# Substitutions at the Interface of a Minibinder for an L7ae-like Protein

The target is the 50S ribosomal protein L7ae-like protein from Bacillota, and the binder is a 79-residue minibinder.

Target sequence: MYKKNMDKEKLEQMLNTSSKVVGSKQVLKGISDSTVRCVIVASDADAQIKKRIVAQAKAYGVEIVYVASKKRLGESAGVEVSAAAVGIVEAKA

Starting design, the first working design: SEEVMRRLRRILREARRVPEEERPALVAGYSQRERRAFHRGLRAFLGEPISDEERRRRWDRFSPEERRLFLSVARRALA

Co-folded model of the target and the binder:
């Protein structure tokens, strides 16, 4: 079945080289307005939140990347709390 | 080319007639790359009016592959 979780070093490299939005609300908005080019989803995030983000990313053709835990994702994104999702912001065209 | 810019303008005119929330359905049966190209292309051009010079400049920033993909998908999806 499953998509591989991205390892910590690759995750941090991606997050350190791109602008980002943190949290499910901002990620969903960024998917629909095409400002987010890639969404990173924590595999242990709440199932309904995960389902909604994944469905919207698929609908808009936004790449989905998984990581093992909300705690790791939050830490890698530079926040003091767990994060269910992070969106990597599109470079301006 | 002027033909490509004319096709782009026609695509944008047709896309403006579709409510934003309905646009994903137009490309639901397309590949991920096609869906992404569609939405990214519309985001780049659907908004406040821009000059023909600015439109061409934005168009030139896309890769040739992305241009072809956008035109192909948008033409079919908005037909």
């Amino acid at each position: 079945m499953y998509k591989k979780n991205m390892d910590k070093e690759k995750l941090e490299q991606m997050l350190n080289t791109s602008s980002k939005v943190v949290g499910s609300k901002q990620v969903l908005k960024g998917i629909s307005d095409s400002t987010v080019r890639c969404v990173i989803v924590a595999s242990d995030a709440d199932a309904q939140i995960k389902k909604r983000i994944v469905a919207q990313a698929k609908a808009y053709g936004v790449e989905i990347v998984y990581v093992a835990s909300k705690k790791r994702l939050g830490e890698s994104a530079g926040v003091e709390v767990s994060a269910a999702a992070v969106g990597i912001v599109e470079a301006k065209a | 080319s002027e033909e490509v810019m004319r096709r782009l303008r026609r695509i944008l005119r047709e896309a403006r007639r579709v409510p934003e929330e309905e646009r994903p359905a137009l490309v639901a049966g397309y590949s991920q790359r096609e869906r992404r190209a569609f939405h990214r292309g519309l985001r780049a051009f659907l908004g406040e009016p821009i000059s023909d010079e600015e439109r061409r400049r934005r168009w030139d920033r896309f890769s040739p592959e992305e241009r072809r993909l956008f035109l192909s998908v948008a033409r079919r999806a908005l037909a």

The structures and the binding effects described here are all computed predictions, not laboratory measurements.

## R36→K

This substitution is on helix 3 of the binder, and it leaves the variant inferior by the score. In the starting design, R36 rests against the target's G61 and forms a salt bridge with the target's E90. With lysine there, the prediction gives no dependable placement for the side chain, so neither contact can be counted on. Lysine keeps the positive charge, so charge alone is probably not enough here; arginine's larger, flatter end group may matter too. The working design keeps R36.

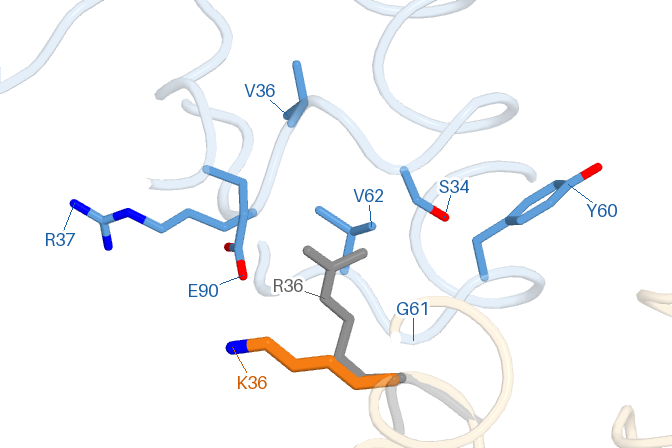
Close-up of R36→K, with the old side chain in gray, the new one in orange and target residues including G61 and E90 in blue; the variant is laid onto the earlier design's pose. Each close-up shows one of several predicted models, with close polar atoms joined by dashes; the text follows the consensus of the predictions, so the two can differ.

## R40→L

Predicted binding is greatly improved by this substitution, one helical turn along from R36 on helix 3. R40 lies against the target's E90 and pairs with it in a salt bridge. L40 still lies against E90 but gives up the charge pairing. Other binder residues gain contacts: R36 hydrogen-bonds to the backbone of the target's V36, F62 settles against the target's K92, and E66 forms a salt bridge with K92. R61 loses its contact with the target's A93. One plausible reading is that removing a positive charge near K92 makes this neighborhood more favorable for the other side chains. The variant becomes the working design.

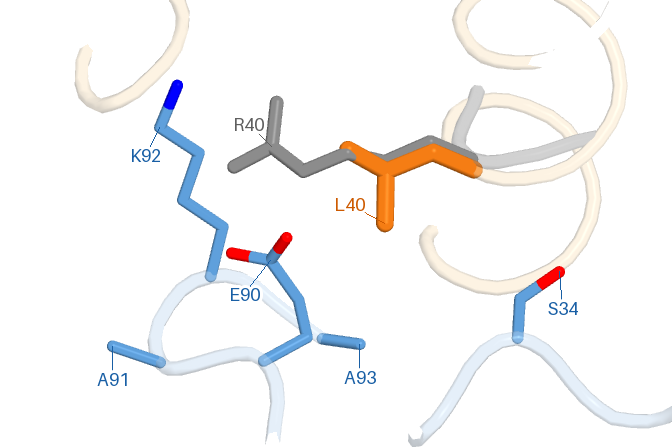
Close-up of R40→L, with the target's E90, K92 and A93 among the residues drawn.

## Q32→N

At the start of helix 3, this substitution gives a variant that is inferior by the score. Q32 touches the target's G61, and so does N32. The variant even gains a hydrogen bond from the binder's R43 to the backbone of the target's D33. The listed contacts therefore don't explain the drop. Asparagine has the same amide group on a shorter side chain, so lost reach is a possible cause, but only a tentative one. Q32 stays in the working design.

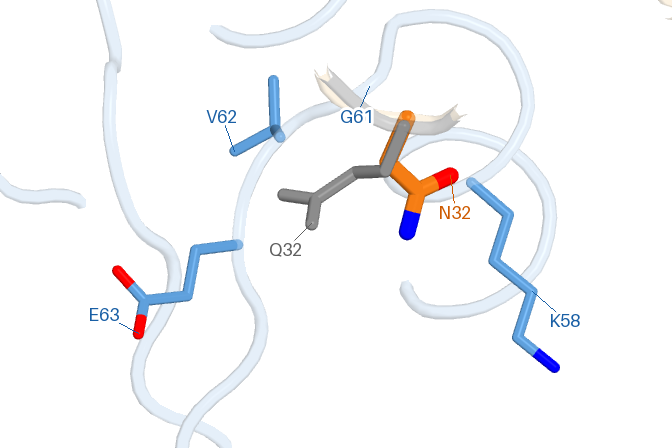
Close-up of Q32→N, shown with the target's K58, G61, V62 and E63.

## R35→K

Predicted binding is improved when this helix 3 arginine becomes lysine. R35 hydrogen-bonds to the backbone of the target's K58. K35 keeps that hydrogen bond and also rests against the target's G61. Both side chains are long and positively charged, so the added contact with G61 is the likelier source of the gain. The same exchange at position 36 has the opposite predicted effect, a reminder that two arginines on one helix need not be interchangeable. The variant becomes the working design, now carrying L40 and K35.

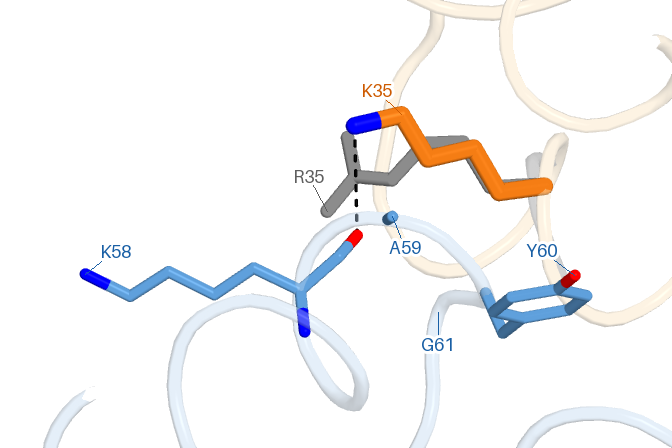
Close-up of R35→K, with the target's K58, A59, Y60 and G61.

## K35→A

With alanine at the same position, predicted binding is sharply reduced. K35 holds the backbone of the target's K58 through a hydrogen bond and lies against G61. A35 does neither properly: it has only marginal contact with the target's Y60 and G61. Alanine's side chain is a single methyl group, too short to reach far and unable to hydrogen-bond, which probably accounts for much of the loss. The working design keeps K35.

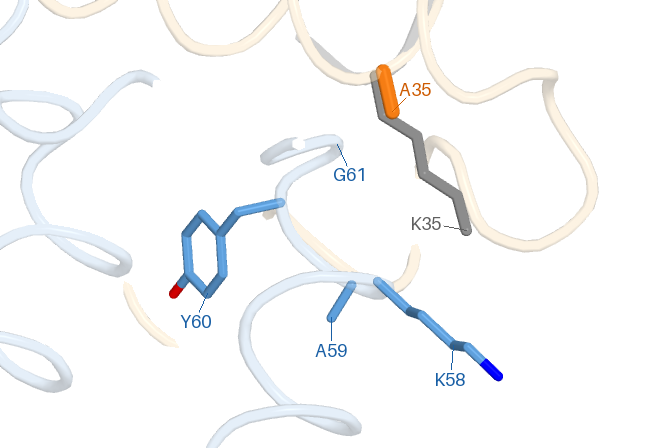
Close-up of K35→A, with the target's K58, Y60 and G61 among the residues drawn.

## R43→G

Toward the end of helix 3, this substitution makes the variant far inferior by the score. R43 rests against the target's S34, while G43 has almost no contact with it. The effects spread to other binder residues. Q32 gains a hydrogen bond to the backbone of the target's K58 but loses its contact with G61; L40 comes away from the target's E90, and F62 from K92. Glycine has no side chain and tends to loosen helices, so both a missing contact and a less stable helix may contribute. R43 stays.

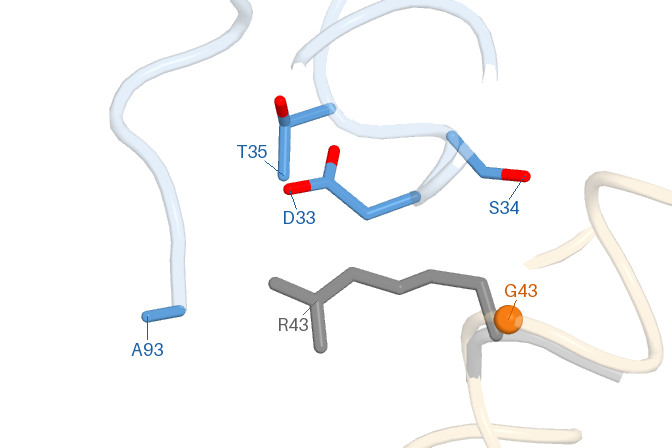
Close-up of R43→G, with the target's D33, S34, T35 and A93.

## E20→F + R43→Y

This pair, one substitution on helix 2 and one on helix 3, leaves predicted binding greatly reduced. E20 makes only slight contact with the target's S32 and Y60, whereas R43 rests against S34. In the variant, neither F20 nor Y43 has a placement that can be trusted. Two bulky aromatic rings may be hard to fit at these sites, but the substitutions arrive together, so the loss can't be assigned to either one. Neither is carried forward.

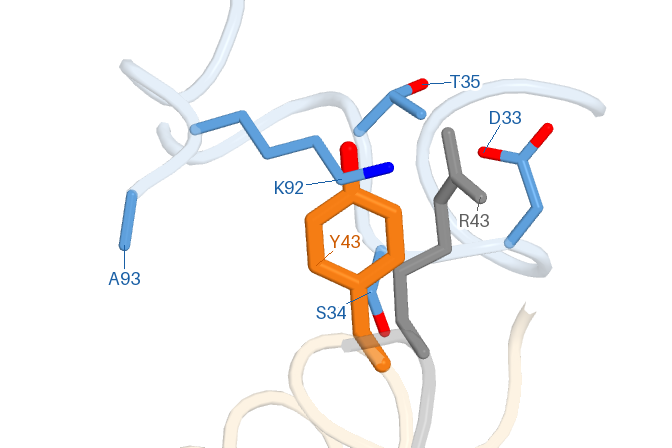
Close-up of the R43→Y part of the pair, with the target's D33, S34, T35, K92 and A93.

## L40→E

Predicted binding falls steeply with this substitution on helix 3. L40 lies against the target's E90; the position of E40 is not predicted with confidence. Glutamate would bring a negative charge close to the negatively charged E90, and repulsion between the two is a likely reason for the loss. The working design retains L40.

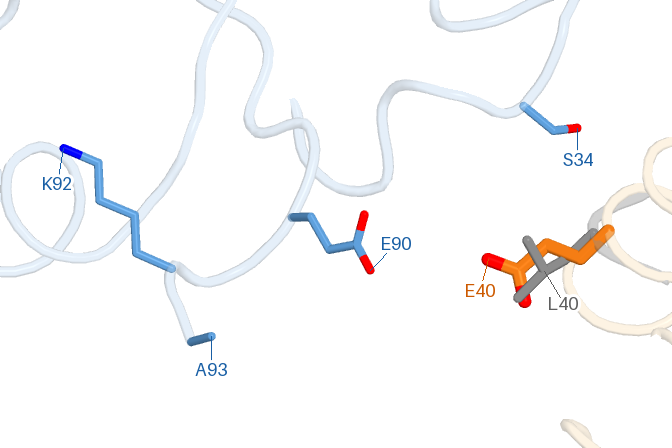
Close-up of L40→E, with the target's S34, E90, K92 and A93.

## R36→M + F62→K

The variant with both substitutions is far inferior by the score. R36, on helix 3, hydrogen-bonds to the backbone of the target's V36, touches R37 and G61, and forms a salt bridge with E90. M36 retains contact with G61 and adds V62, but it can't replace the salt bridge. F62, in a binder loop, rests against the target's K92, while K62 has no lasting contact with the target. Lost charge pairing at 36 and like charges meeting at 62 could each contribute, and this variant doesn't separate them. The working design is unchanged.

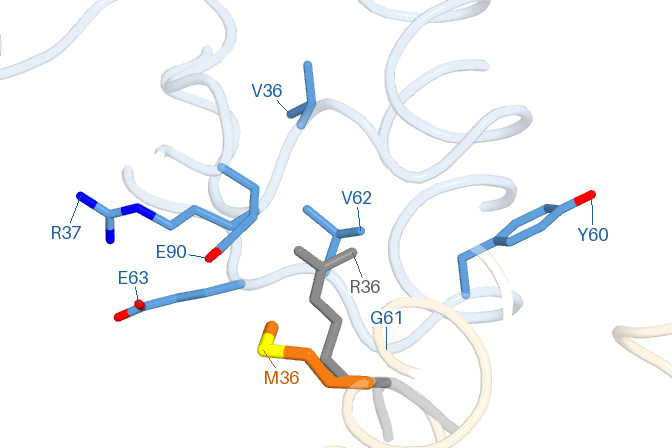
Close-up of the R36→M part of the pair, with the target's V36, R37, G61, V62 and E90 among the residues drawn.

## R43→V

Valine at this helix 3 position greatly reduces predicted binding. Yet its contacts look no poorer: R43 rests against the target's S34, and V43 touches both D33 and S34. Contact alone, then, does not explain the result. Valine is shorter than arginine and has no charge, so it can't offer the target's acidic D33 a favorable charge interaction, which may be part of the cost. R43 remains in place.

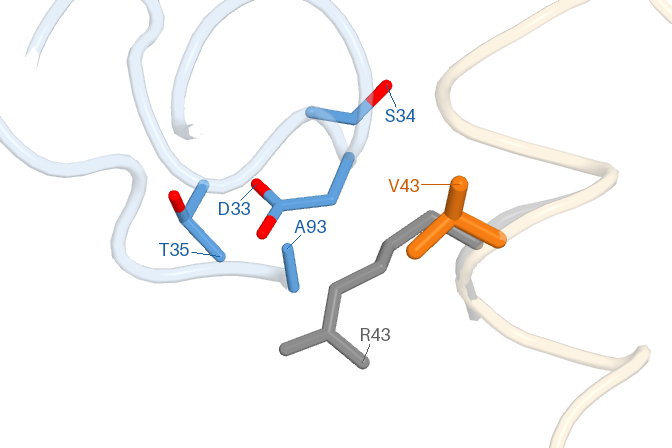
Close-up of R43→V, with the target's D33, S34, T35 and A93.

## E66→K

This charge reversal on helix 5 leaves the variant far inferior by the score. E66 forms a salt bridge with the target's K92, whereas K66 has no steady contact with the target. Two more contacts vanish: the hydrogen bond from the binder's R36 to the backbone of the target's V36, and the contact between the binder's F62 and K92. Placing one lysine opposite another probably swaps attraction for repulsion. The working design keeps E66.

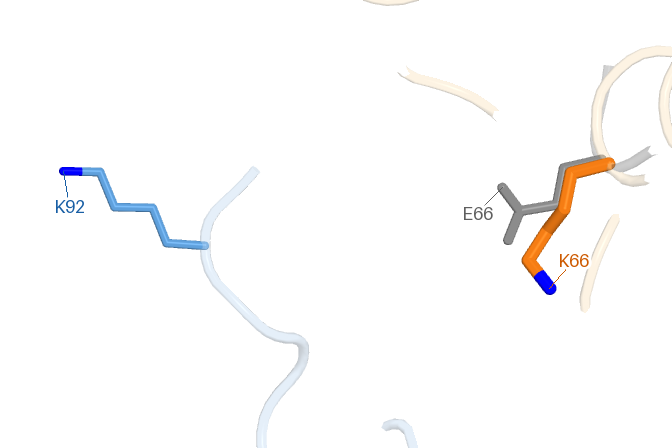
Close-up of E66→K, with the target's K92.

## L40→R

Bringing arginine back to this position, now alongside K35, sharply reduces predicted binding. R40 lies against the target's E90 and regains the salt bridge that L40 lacks, and the binder's R61 again touches A93. In exchange, F62 loses its contact with the target's K92, and E66 loses its salt bridge there. This is the reverse of the pattern seen when L40 first came in, and it suggests that the new pairing with E90 doesn't make up for the contacts lost around K92. L40 stays.

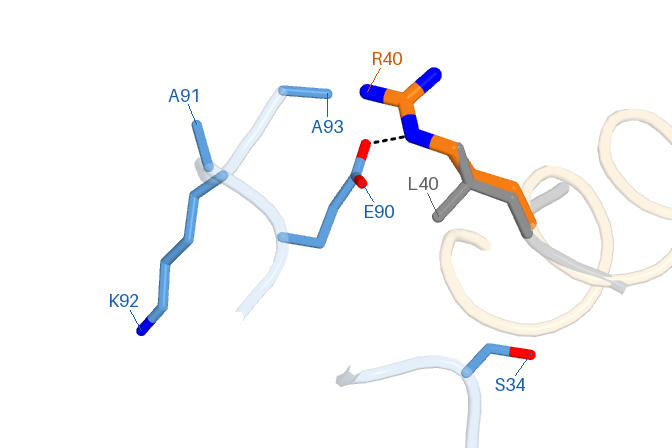
Close-up of L40→R, with the target's S34, E90, A91, K92 and A93.

## R36→L + L40→W

Predicted binding is much reduced when these two helix 3 substitutions are made together. R36 brings its hydrogen bond to the backbone of the target's V36, its contacts with R37 and G61, and its salt bridge with E90; L40 lies against E90. Neither L36 nor W40 is placed reliably. Leucine at 36 can't form a salt bridge, and tryptophan at 40 is much bulkier than leucine, but how much each contributes remains unknown. Neither substitution is kept.

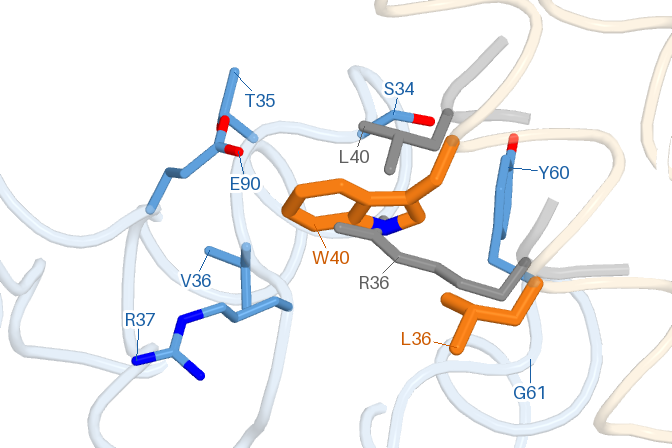
Close-up of R36→L + L40→W, with the target's V36, R37, G61 and E90 among the residues drawn.

## P24→W

On helix 2, this substitution makes the variant far inferior by the score. P24 rests against the target's Y60. Tryptophan might seem a natural partner for a tyrosine, but no trustworthy position is predicted for W24. Its much larger side chain may simply not fit where the compact proline does. P24 remains.

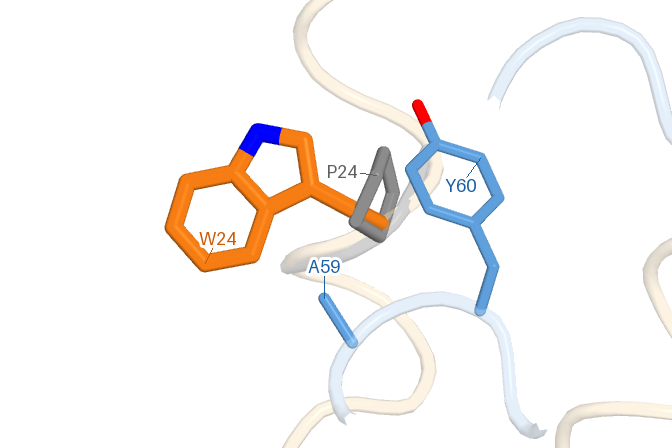
Close-up of P24→W, with the target's A59 and Y60; the variant is laid onto the earlier design's pose.

## H39→F + A44→L

With these two helix 3 substitutions, predicted binding is improved. H39 and F39 both lie against the target's Y60. Residue 44 has no steady contact with the target either as alanine or as leucine. Phenylalanine is more hydrophobic than histidine, which may suit the tyrosine, while L44 could act only indirectly, perhaps within the binder. The two aren't tested apart, so the gain belongs to the pair. Both enter the working design, joining K35 and L40.

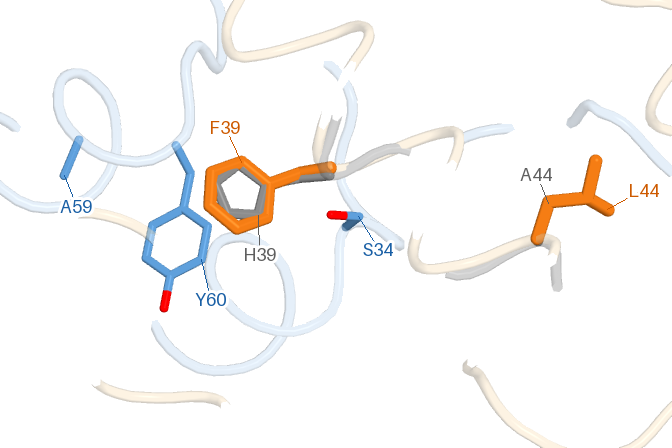
Close-up of H39→F + A44→L, with the target's S34, A59 and Y60.

## K35→Q

Glutamine in place of this helix 3 lysine leaves predicted binding greatly reduced. K35 hydrogen-bonds to the backbone of the target's K58 and rests against G61; Q35 has no placement firm enough to credit with either contact. Glutamine is polar and can hydrogen-bond, but it is shorter than lysine and uncharged, so length, charge or both may be what is missing. The working design keeps K35.

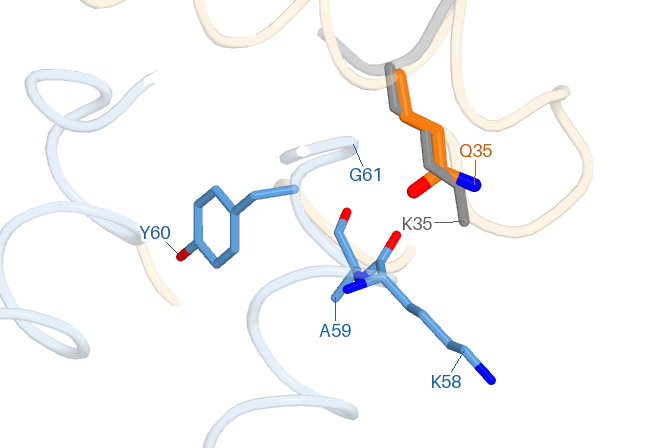
Close-up of K35→Q, with the target's K58, A59, Y60 and G61; the variant is laid onto the earlier design's pose.

## E66→W

The variant with tryptophan on helix 5 is inferior by the score, though the drop is smaller than the one seen with lysine here. E66 gives up its salt bridge with the target's K92, and W66 finds no steady contact instead. Elsewhere, the binder's Q32 loses a hydrogen bond to the backbone of the target's G61, L40 loses its contact with E90, and R58 its contact with A93. An uncharged ring can't replace the charge pairing, which likely explains part of the loss. E66 stays.

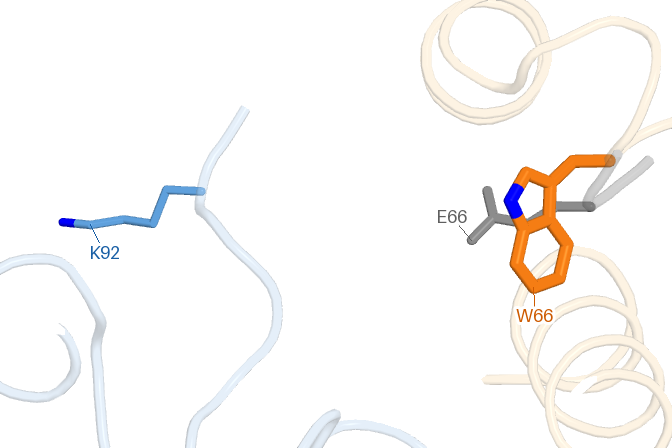
Close-up of E66→W, with the target's K92.

## E54→D

Predicted binding is essentially unchanged by this substitution on helix 4. Neither E54 nor D54 makes steady contact with the target, and both are negatively charged, so a small effect is unsurprising. The binder's R58 does lose its contact with the target's A93, apparently at little cost. The working design keeps E54.

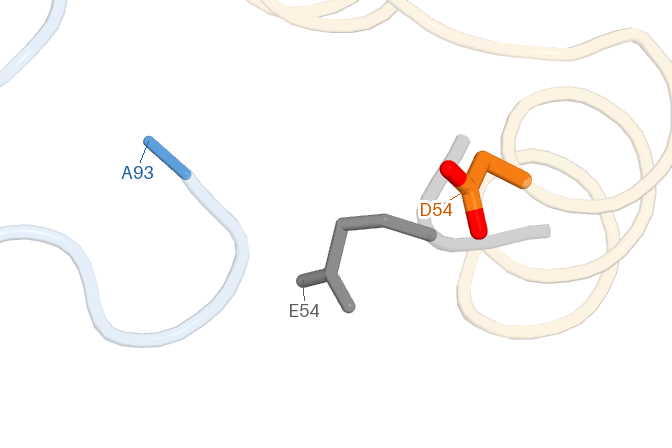
Close-up of E54→D, with the target's A93.

## The final design

The best design overall is the one carrying R35→K, H39→F, R40→L and A44→L. Its predicted binding is far superior to that of the starting design, and its interface is predicted with confidence.

Final design: SEEVMRRLRRILREARRVPEEERPALVAGYSQREKRAFFLGLRLFLGEPISDEERRRRWDRFSPEERRLFLSVARRALA

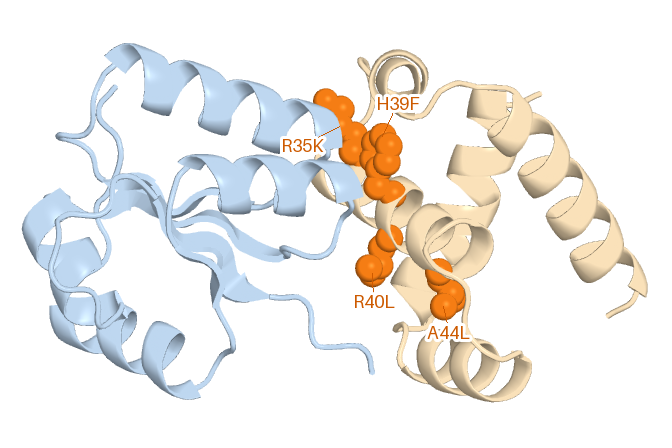
The whole final complex, with the target in pale blue, the binder in pale orange and the side chains that differ from the starting design as orange spheres.

## What this target wants from a binder

The predictions favor a binder whose helix 3 carries most of the interface, supported by helix 2 and by the region from helix 4 to helix 5.

Position 35 favors a long, positively charged side chain that reaches the backbone of the target's K58. Lysine is superior to arginine there, and alanine and glutamine both fall far short. Position 36 favors arginine, which pairs with the target's E90. Lysine is inferior; methionine and leucine also fail, though only in variants with a second substitution.

Position 40 favors leucine. Arginine and glutamate are both far inferior, so a charge facing E90 is no advantage here, even when it can form a salt bridge. Position 43 favors arginine beside the target's S34. Glycine and valine each cost a great deal, and tyrosine fails alongside another substitution. The valine result also warns that keeping contact doesn't guarantee keeping predicted binding.

Around the target's Y60, compact P24 is favored over tryptophan. Phenylalanine at 39 looks suitable, but its benefit can't be separated from that of L44. At position 32, glutamine is favored over the shorter asparagine near G61.

The target's K92 favors a negative charge at position 66: tryptophan is inferior there and lysine more so. F62 also rests against K92, and its one replacement, lysine, comes in a losing pair, so its own importance is likely but unproven.

Overall, the predictions advise against putting positive charge at 66, negative charge at 40, or short side chains at 35 and 43. They also advise checking how a substitution shifts neighboring contacts, not just its own.